The target is riboflavin kinase from Candida glabrata.

Target sequence: MTVRDVDVPIPEQPGAPYPIVTKCCDIVCGFGRGSSELGIPTANVPVDQLPEVVNKLELGVYFGYAKVTPVAHDLEQVEREDGRVVSYNYGSHLEEDNGDLEVLPVVLSVGKNPFYHNDFKTVEIHILHDFKSTFYGAKIKFNILGYVRPELDYTSKEALIEDIKTDIEISKQVLDTEPYRAHMAELLK

Starting minibinder: QKKEASRKLQSAAYQFYFGIRSYKKYNPDISRSELEDLFNDAVDESLFDDDDKEFMKEIVDIVLDELFQ

Predicted structure:
């Protein structure tokens, strides 16, 4: 395991408060920044749809599994507060043969909304899978199985990118152990 | 300051890291300059303030350098 300035031990199996298992949640576009205009497939979940224990989590990076499910719904154009329009396809372009509907590993960011001065946490789910299209309006069920690190201050952008890569590698390695992999079944119910 | 910007923008950096790589995967013939323009244009059209836009354009540059080695 790569040692960082902050080293958080990860147990051999999930322990309290983990696992945290969600119901099926709405996938919405993120706050009016960048990725939705480019059609980058991202999964943002309204915090009011999450278990209360999530509000007590430390800010930082977490890992788990997720499953995305299409919803039968007409395509929709949703206008953001900045006047731009985002396409909600409700998962109609998800492809089973690309593995889009499988239980997939995720890295999660628990943070504060960078555009508002409030105490609301945000949960952004970074699915470790290459989707071909966006899926706003689909449903996502996920679990949170462990903690990688707190939010950190970086002196360079290269250091931030390097830690993103390290978060991903740690998450993949841990999730591919039997005690953590066993929790994929929670998302099939 | 730089510290505050990096903490504030970590989620955006995650999104761009995954997004740039995914876009290249499904558009394999795109040039570095075309992909750079695409993502820098998205940054310029965003609600980021000027310092945050500069931060994000540097993130784009780093990810592209890695991707187009």
């Amino acid at each position: 395991m790569t040692v960082r300035d902050v080293d958080v031990p990860i147990p051999e199996q999930p322990g309290a408060p983990y696992p945290i298992v969600t119901k099926c949640c709405d996938i919405v576009c993120g706050f009016g920044r960048g990725s939705s205009e480019l059609g980058i497939p991202t999964a943002n979940v309204p915090v009011d749809q999450l278990p209360e224990v999530v509000n007590k989590l430390e800010l930082g990076v977490y890992f788990g599994y997720a499953k995305v499910t299409p919803v039968a719904h007409d395509l929709e154009q949703v206008e953001r507060e900045d006047g731009r329009v985002v396409s909600y396809n409700y998962g109609s372009h998800l492809e089973e043969d690309n593995g889009d509907l499988e239980v997939l590993p995720v890295v999660l960011s628990v943070g504060k909304n960078p555009f508002y001065h409030n105490d609301f946490k945000t949960v952004e789910i970074h699915i470790l899978h290459d989707f071909k299209s966006t899926f706003y309006g689909a449903k996502i069920k996920f679990n949170i199985l462990g903690y990688v690190r707190p939010e950190l201050d970086y002196t360079s952008k290269e250091a931030l990118i390097e830690d993103i890569k390290t978060d991903i590698e740690i998450s993949k390695q841990v999730l591919d152990t039997e005690p953590y992999r066993a929790h994929m079944a929670e998302l099939l119910k | 300051q730089k510290k505050e910007a990096s903490r504030k923008l970590q989620s955006a950096a995650y999104q761009f890291y995954f997004g740039i790589r995914s876009y290249k995967k499904y558009n394999p013939d795109i040039s570095r300059s075309e992909l750079e323009d695409l993502f820098n244009d998205a940054v310029d059209e965003s609600l980021f303030d000027d310092d945050d836009k500069e931060f994000m354009k540097e993130i784009v540059d780093i990810v592209l350098d890695e991707l187009f080695q």

All structures and outcomes here are computed predictions, untested by experiment.

## Mutant 1

What does K2V/Q10E/E45L/I59Q do to the starting design, the first baseline?

It brings a predicted loss. E10 pairs with target R149 but sits near the acidic D167 and drops a hydrogen bond to L152. L45 gives up a salt bridge to target R84, and the binder shifts, so no single swap can be blamed.

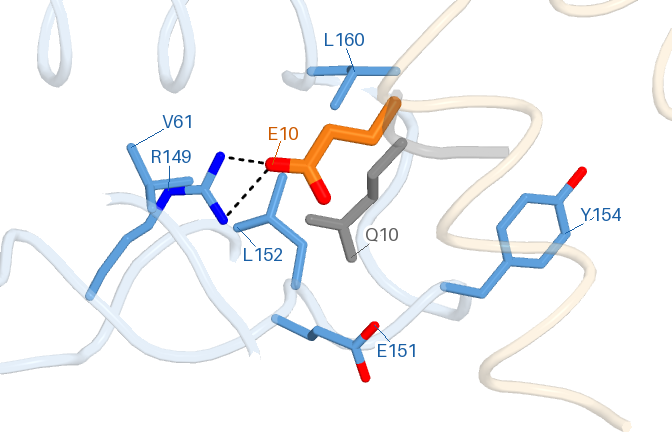
Q10E, old side chain gray and new orange, with target R149, L152 and Y154 in blue. These views use one predicted model apiece and draw its polar contacts as dashes; some don't hold up in repeat predictions, and the text doesn't count them.

## Mutant 2

Does K25R matter?

Yes, it gives a predicted gain and becomes the baseline. Arginine keeps the salt bridge to target D130 and adds a hydrogen bond to the F131 backbone. Its broader, donor-rich tip probably serves both partners.

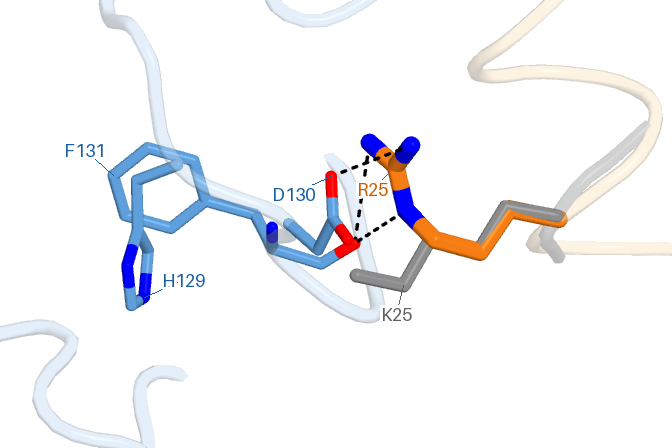
K25R beside target D130 and F131, with the old binder overlaid on the new pose.

## Mutant 3

How does A5K/R7Y/S46V/F48K fare?

The prediction hardly moves, so the baseline stays. Y7 loses arginine's salt bridge to target D153 but hydrogen-bonds to the K112 backbone, while binder S6 finds new partners. These changes may cancel.

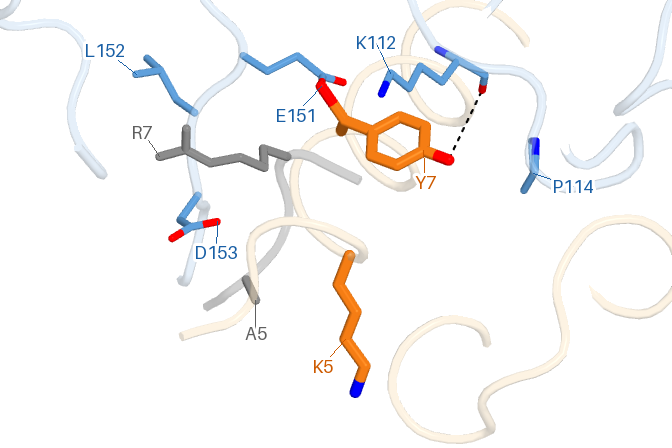
R7Y and A5K near target K112, E151 and D153.

## Mutant 4

What follows from S46E alone?

A predicted loss follows. Glutamate forms a salt bridge with target R84, but binder S11 and Q15 lose their hydrogen bonds to target E124, which may outweigh the new pairing.

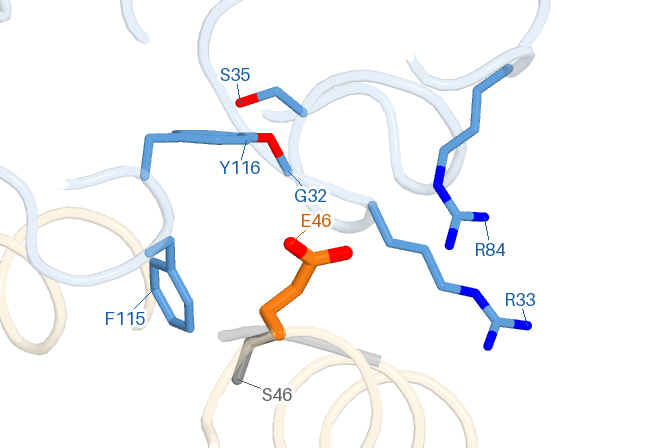
S46E among target G32, R84 and F115.

## Mutant 5

What does A13S change?

Little in the prediction, and it is not kept. Serine rests against target L160 as alanine does, suggesting that either small side chain fits.

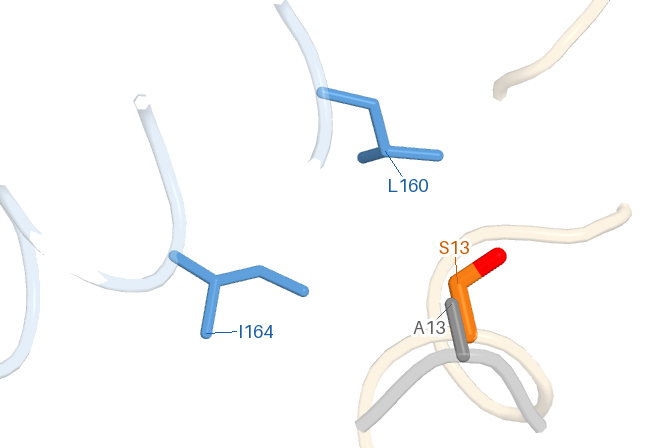
A13S beside target L160 and I164.

## Mutant 6

How does A5I/S46E/L47N/F68Y compare with the baseline?

It earns a slight predicted gain and is carried forward. The larger I5 lies against target Y154 and L160, with a backbone hydrogen bond to Y154. E46 pairs with target R80 and R84, N47 hydrogen-bonds to target D82, and Y68 makes no lasting contact. Since S46E alone is unfavorable, its effect may depend on the other swaps or the accompanying shift in pose.

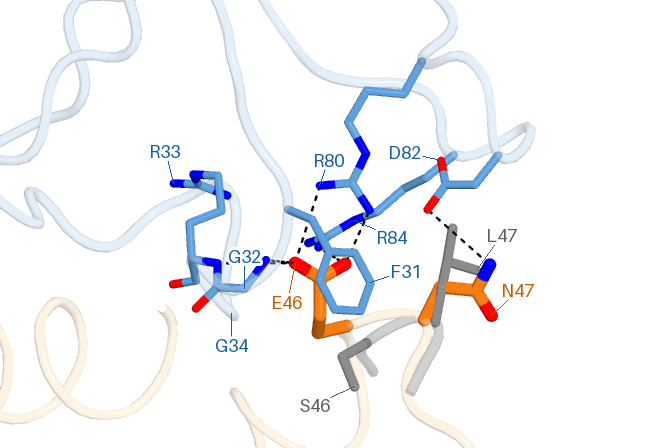
S46E and L47N near target R80, D82 and R84, with the old binder overlaid on the new pose.

## Mutant 7

What comes of Q10L/F16Y/Y26W/E58Q?

The result is a predicted loss. L10 cannot keep glutamine's hydrogen bond to target L152, and neutral Q58 forfeits the salt bridge to target K157. W26 trades hydrogen bonds with target N98 and D130 for one with F131, Y16 leaves target R33, and the binder moves. Any of these could contribute.

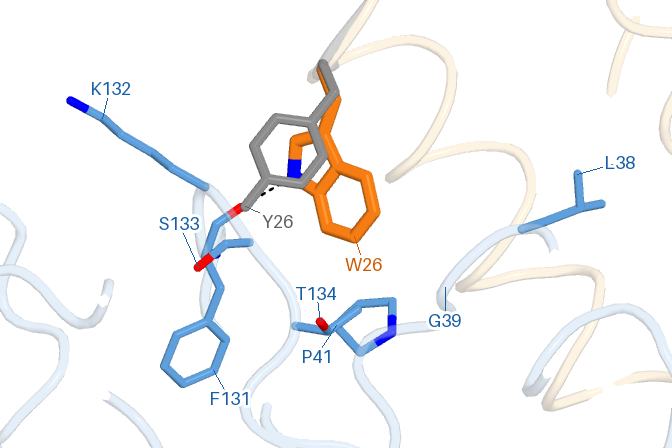
Y26W near target P41, F131 and K132, with the old binder overlaid on the new pose.

## Mutant 8

What is the effect of E4I/Q15E/F18L/E58D?

A predicted gain makes this the baseline. I4 removes a negative charge beside target D153, and E15 gains a salt bridge to target R33, though it lies near the acidic E124. L18 retains most of phenylalanine's contacts, and D58 still pairs with target K157. Better charge matching is plausible, but no swap is isolated.

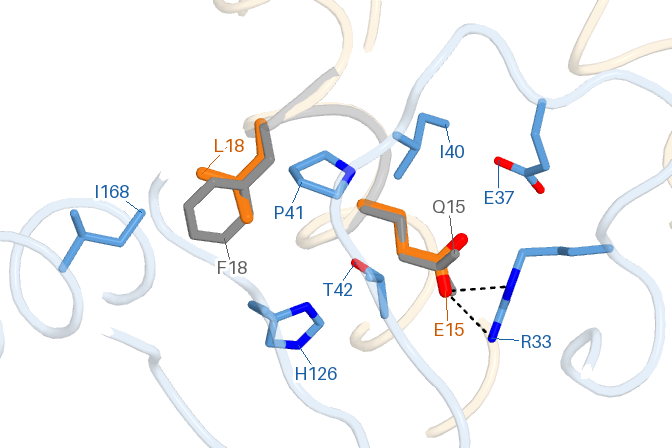
Q15E and F18L with target R33, P41, H126 and I168.

## Mutant 9

Does Y14M alter the prediction?

Not appreciably, so the baseline stands. Methionine loses the hydrogen bond to target D167 but still touches V107, H126 and I164 and reaches I168. Nonpolar packing may matter more here than the hydroxyl.

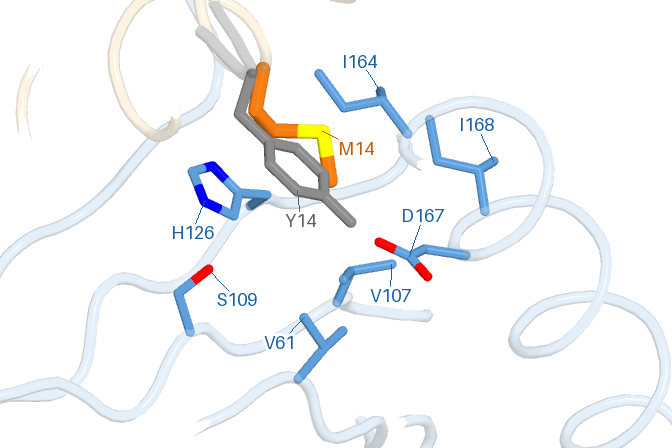
Y14M among target V107, H126, I164 and D167.

## Mutant 10

What about I4P/A13S/Y14M/Y26L?

This mutant is predicted to be about level and is set aside. P4 and S13 keep their neighbors. M14 and L26 lose the tyrosines' hydrogen bonds yet still lie against target I164 and K132, respectively, which may suffice.

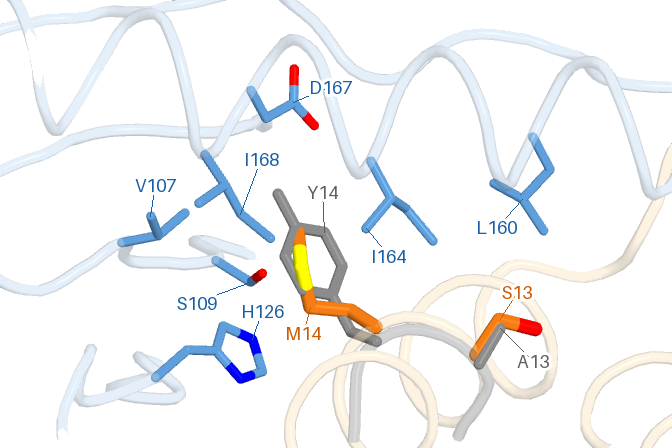
Y14M and A13S near target H126, L160 and I164.

## Mutant 11

What happens with S11L?

Neither a gain nor a loss is predicted, and serine stays. Leucine replaces a hydrogen bond to target E124 with packing against it, so that bond appears dispensable.

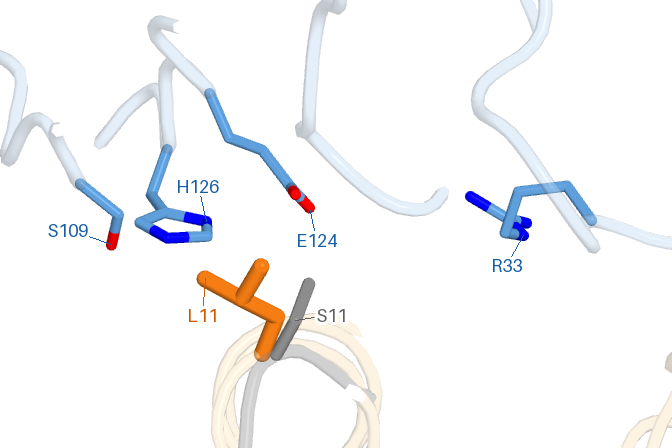
S11L beside target S109, E124 and H126.

## Mutant 12

Where does S11R/Y14F/E15L/Y17D land?

It roughly ties the baseline in the prediction and is not adopted. F14 preserves aromatic packing, but R11 loses the hydrogen bond to target E124 and L15 the salt bridge to target R33. D17 touches only target I164. The contacts do not explain why this costs so little.

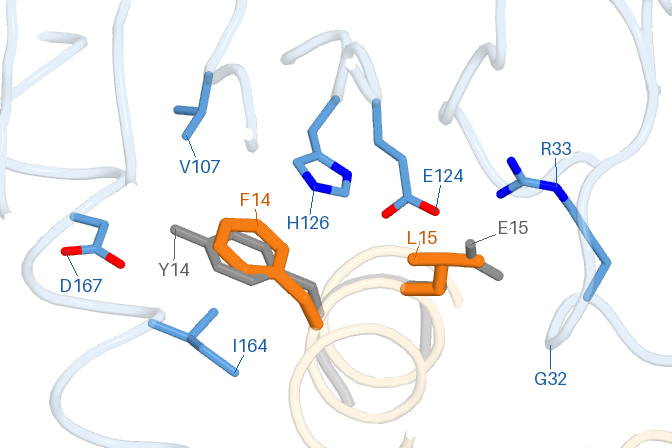
Y14F and E15L with target R33, V107 and H126.

## Mutant 13

How does K2N/E15M/E45W/N47W turn out?

It shows a slight predicted loss. M15 cannot form the salt bridge to target R33, and W45 loses touch with target R84. Packing by N2 on target T155 and by W47 on target F31 and G32 apparently falls short of compensating.

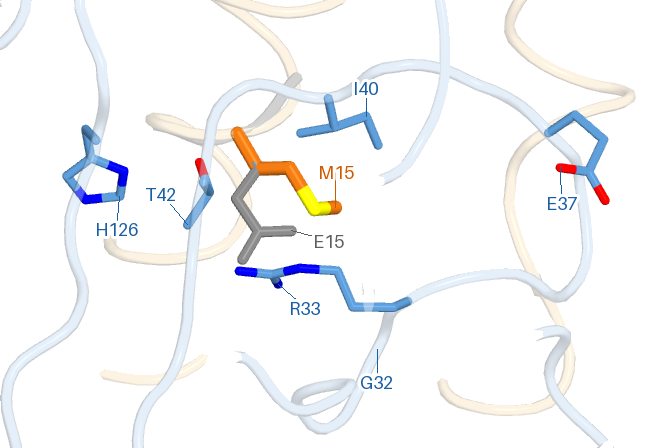
E15M near target R33, I40 and T42.

## Mutant 14

What does I5F/Y17N/S22E/E45L bring?

The prediction is a loss. The smaller N17 gives up target I161, K165 and I168, and E22 puts a negative charge beside target D130. F5 and L45 keep their backbone hydrogen bonds, though F5 leaves target L160. Repulsion and reduced packing are plausible causes, but mutant 12 tolerates similar lost contacts at position 17.

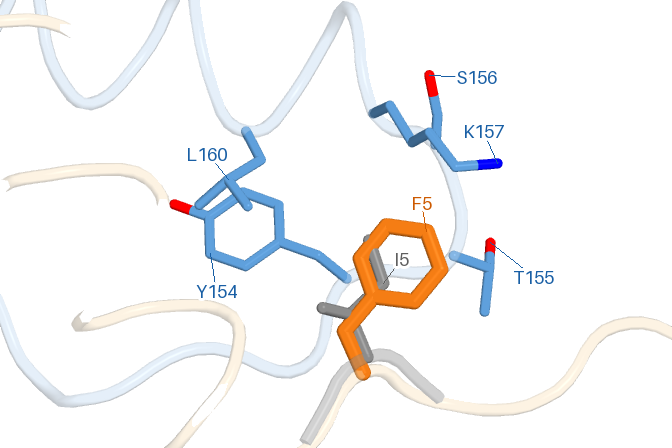
I5F alongside target Y154, T155, K157 and L160.

## Mutant 15

What does N47W do by itself?

It leaves the prediction essentially unchanged and is dropped. Asparagine only grazes target G32, D82 and R84, while tryptophan leans on R33. This hints that the slight loss in mutant 13 involves its other swaps.

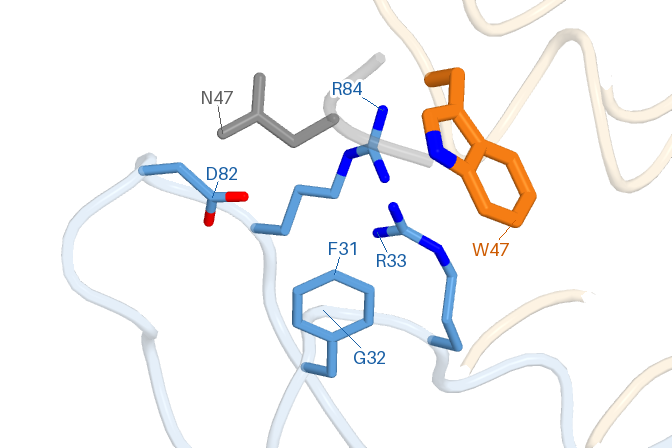
N47W near target G32, R33 and D82.

## Mutant 16

How does the design respond to L18T?

The prediction holds steady, and leucine remains. The shorter threonine leaves target H126 and merely brushes P41 and I168, suggesting that bulk is not essential here.

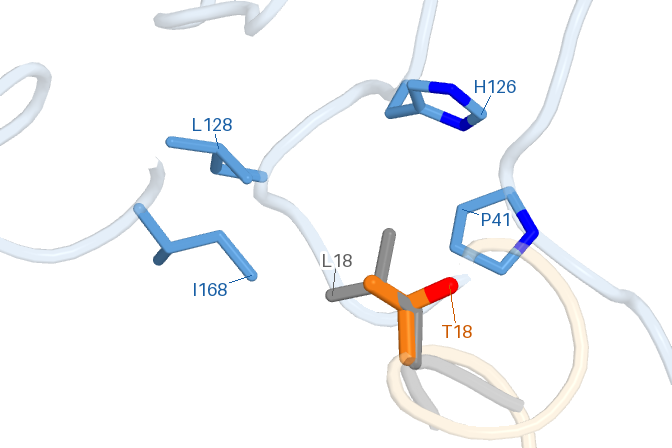
L18T with target P41, H126 and I168.

## Mutant 17

What results from A13F/Y14H/R25Y/F39W?

No clear change is predicted, so the baseline is retained. F13 spreads over target K157, L160, I161 and I164, and W39 reaches target I40. H14 hydrogen-bonds to target H126 instead of D167, while Y25 loses the salt bridge to target D130. Added packing may offset that lost pairing.

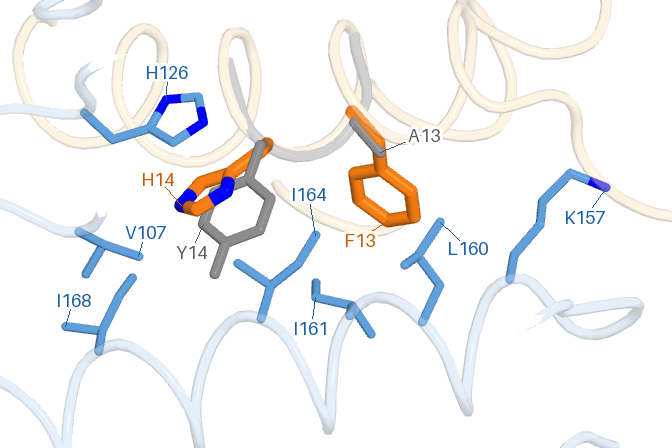
Y14H and A13F among target H126, L160, I161 and I164.

## What the target wants

The best design overall is mutant 8, a large predicted gain over the start. It carries E4I/A5I/Q15E/F18L/K25R/S46E/L47N/E58D/F68Y.

Final sequence: QKKIISRKLQSAAYEFYLGIRSYKRYNPDISRSELEDLFNDAVDEENFDDDDKEFMKDIVDIVLDELYQ

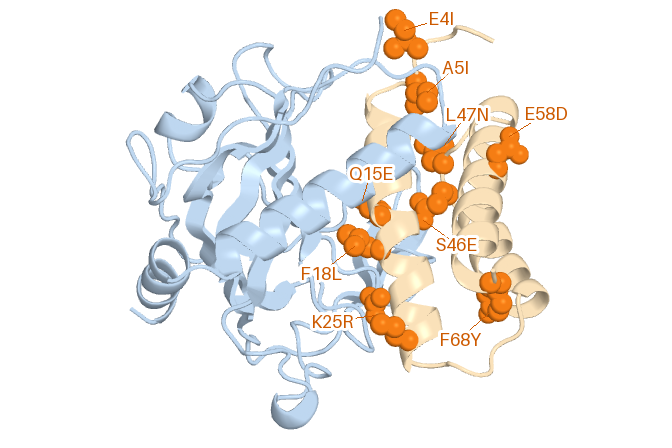
The final complex, with the target pale blue, the binder pale orange and side chains changed from the start as orange spheres.

The predictions favor a binder whose first helix covers the target's nonpolar V107, L160, I161, I164 and I168, using positions 13, 14, 17 and 18. This packing is forgiving: alanine or serine serves at 13, tyrosine or methionine at 14, and leucine or threonine at 18. Nearby, the favored design grips target L152 and Y154 with a hydrophobic I5 and a hydrogen-bonding Q10. Both mutants that replace Q10 show predicted losses, though each includes other swaps.

Around that patch, the predictions favor complementary charges. Arginine at binder position 25, facing target D130, is the only swap to give a gain alone. Acids at 15 and 58, facing target R33 and K157, and an uncharged residue at 4, beside target D153, have support only in combination.

The losses argue, tentatively, against acids at binder positions 10 and 22, near target D167 and D130. They also caution against adding a salt bridge without checking the rest of the interface: S46E forms one on its own and still brings a predicted loss.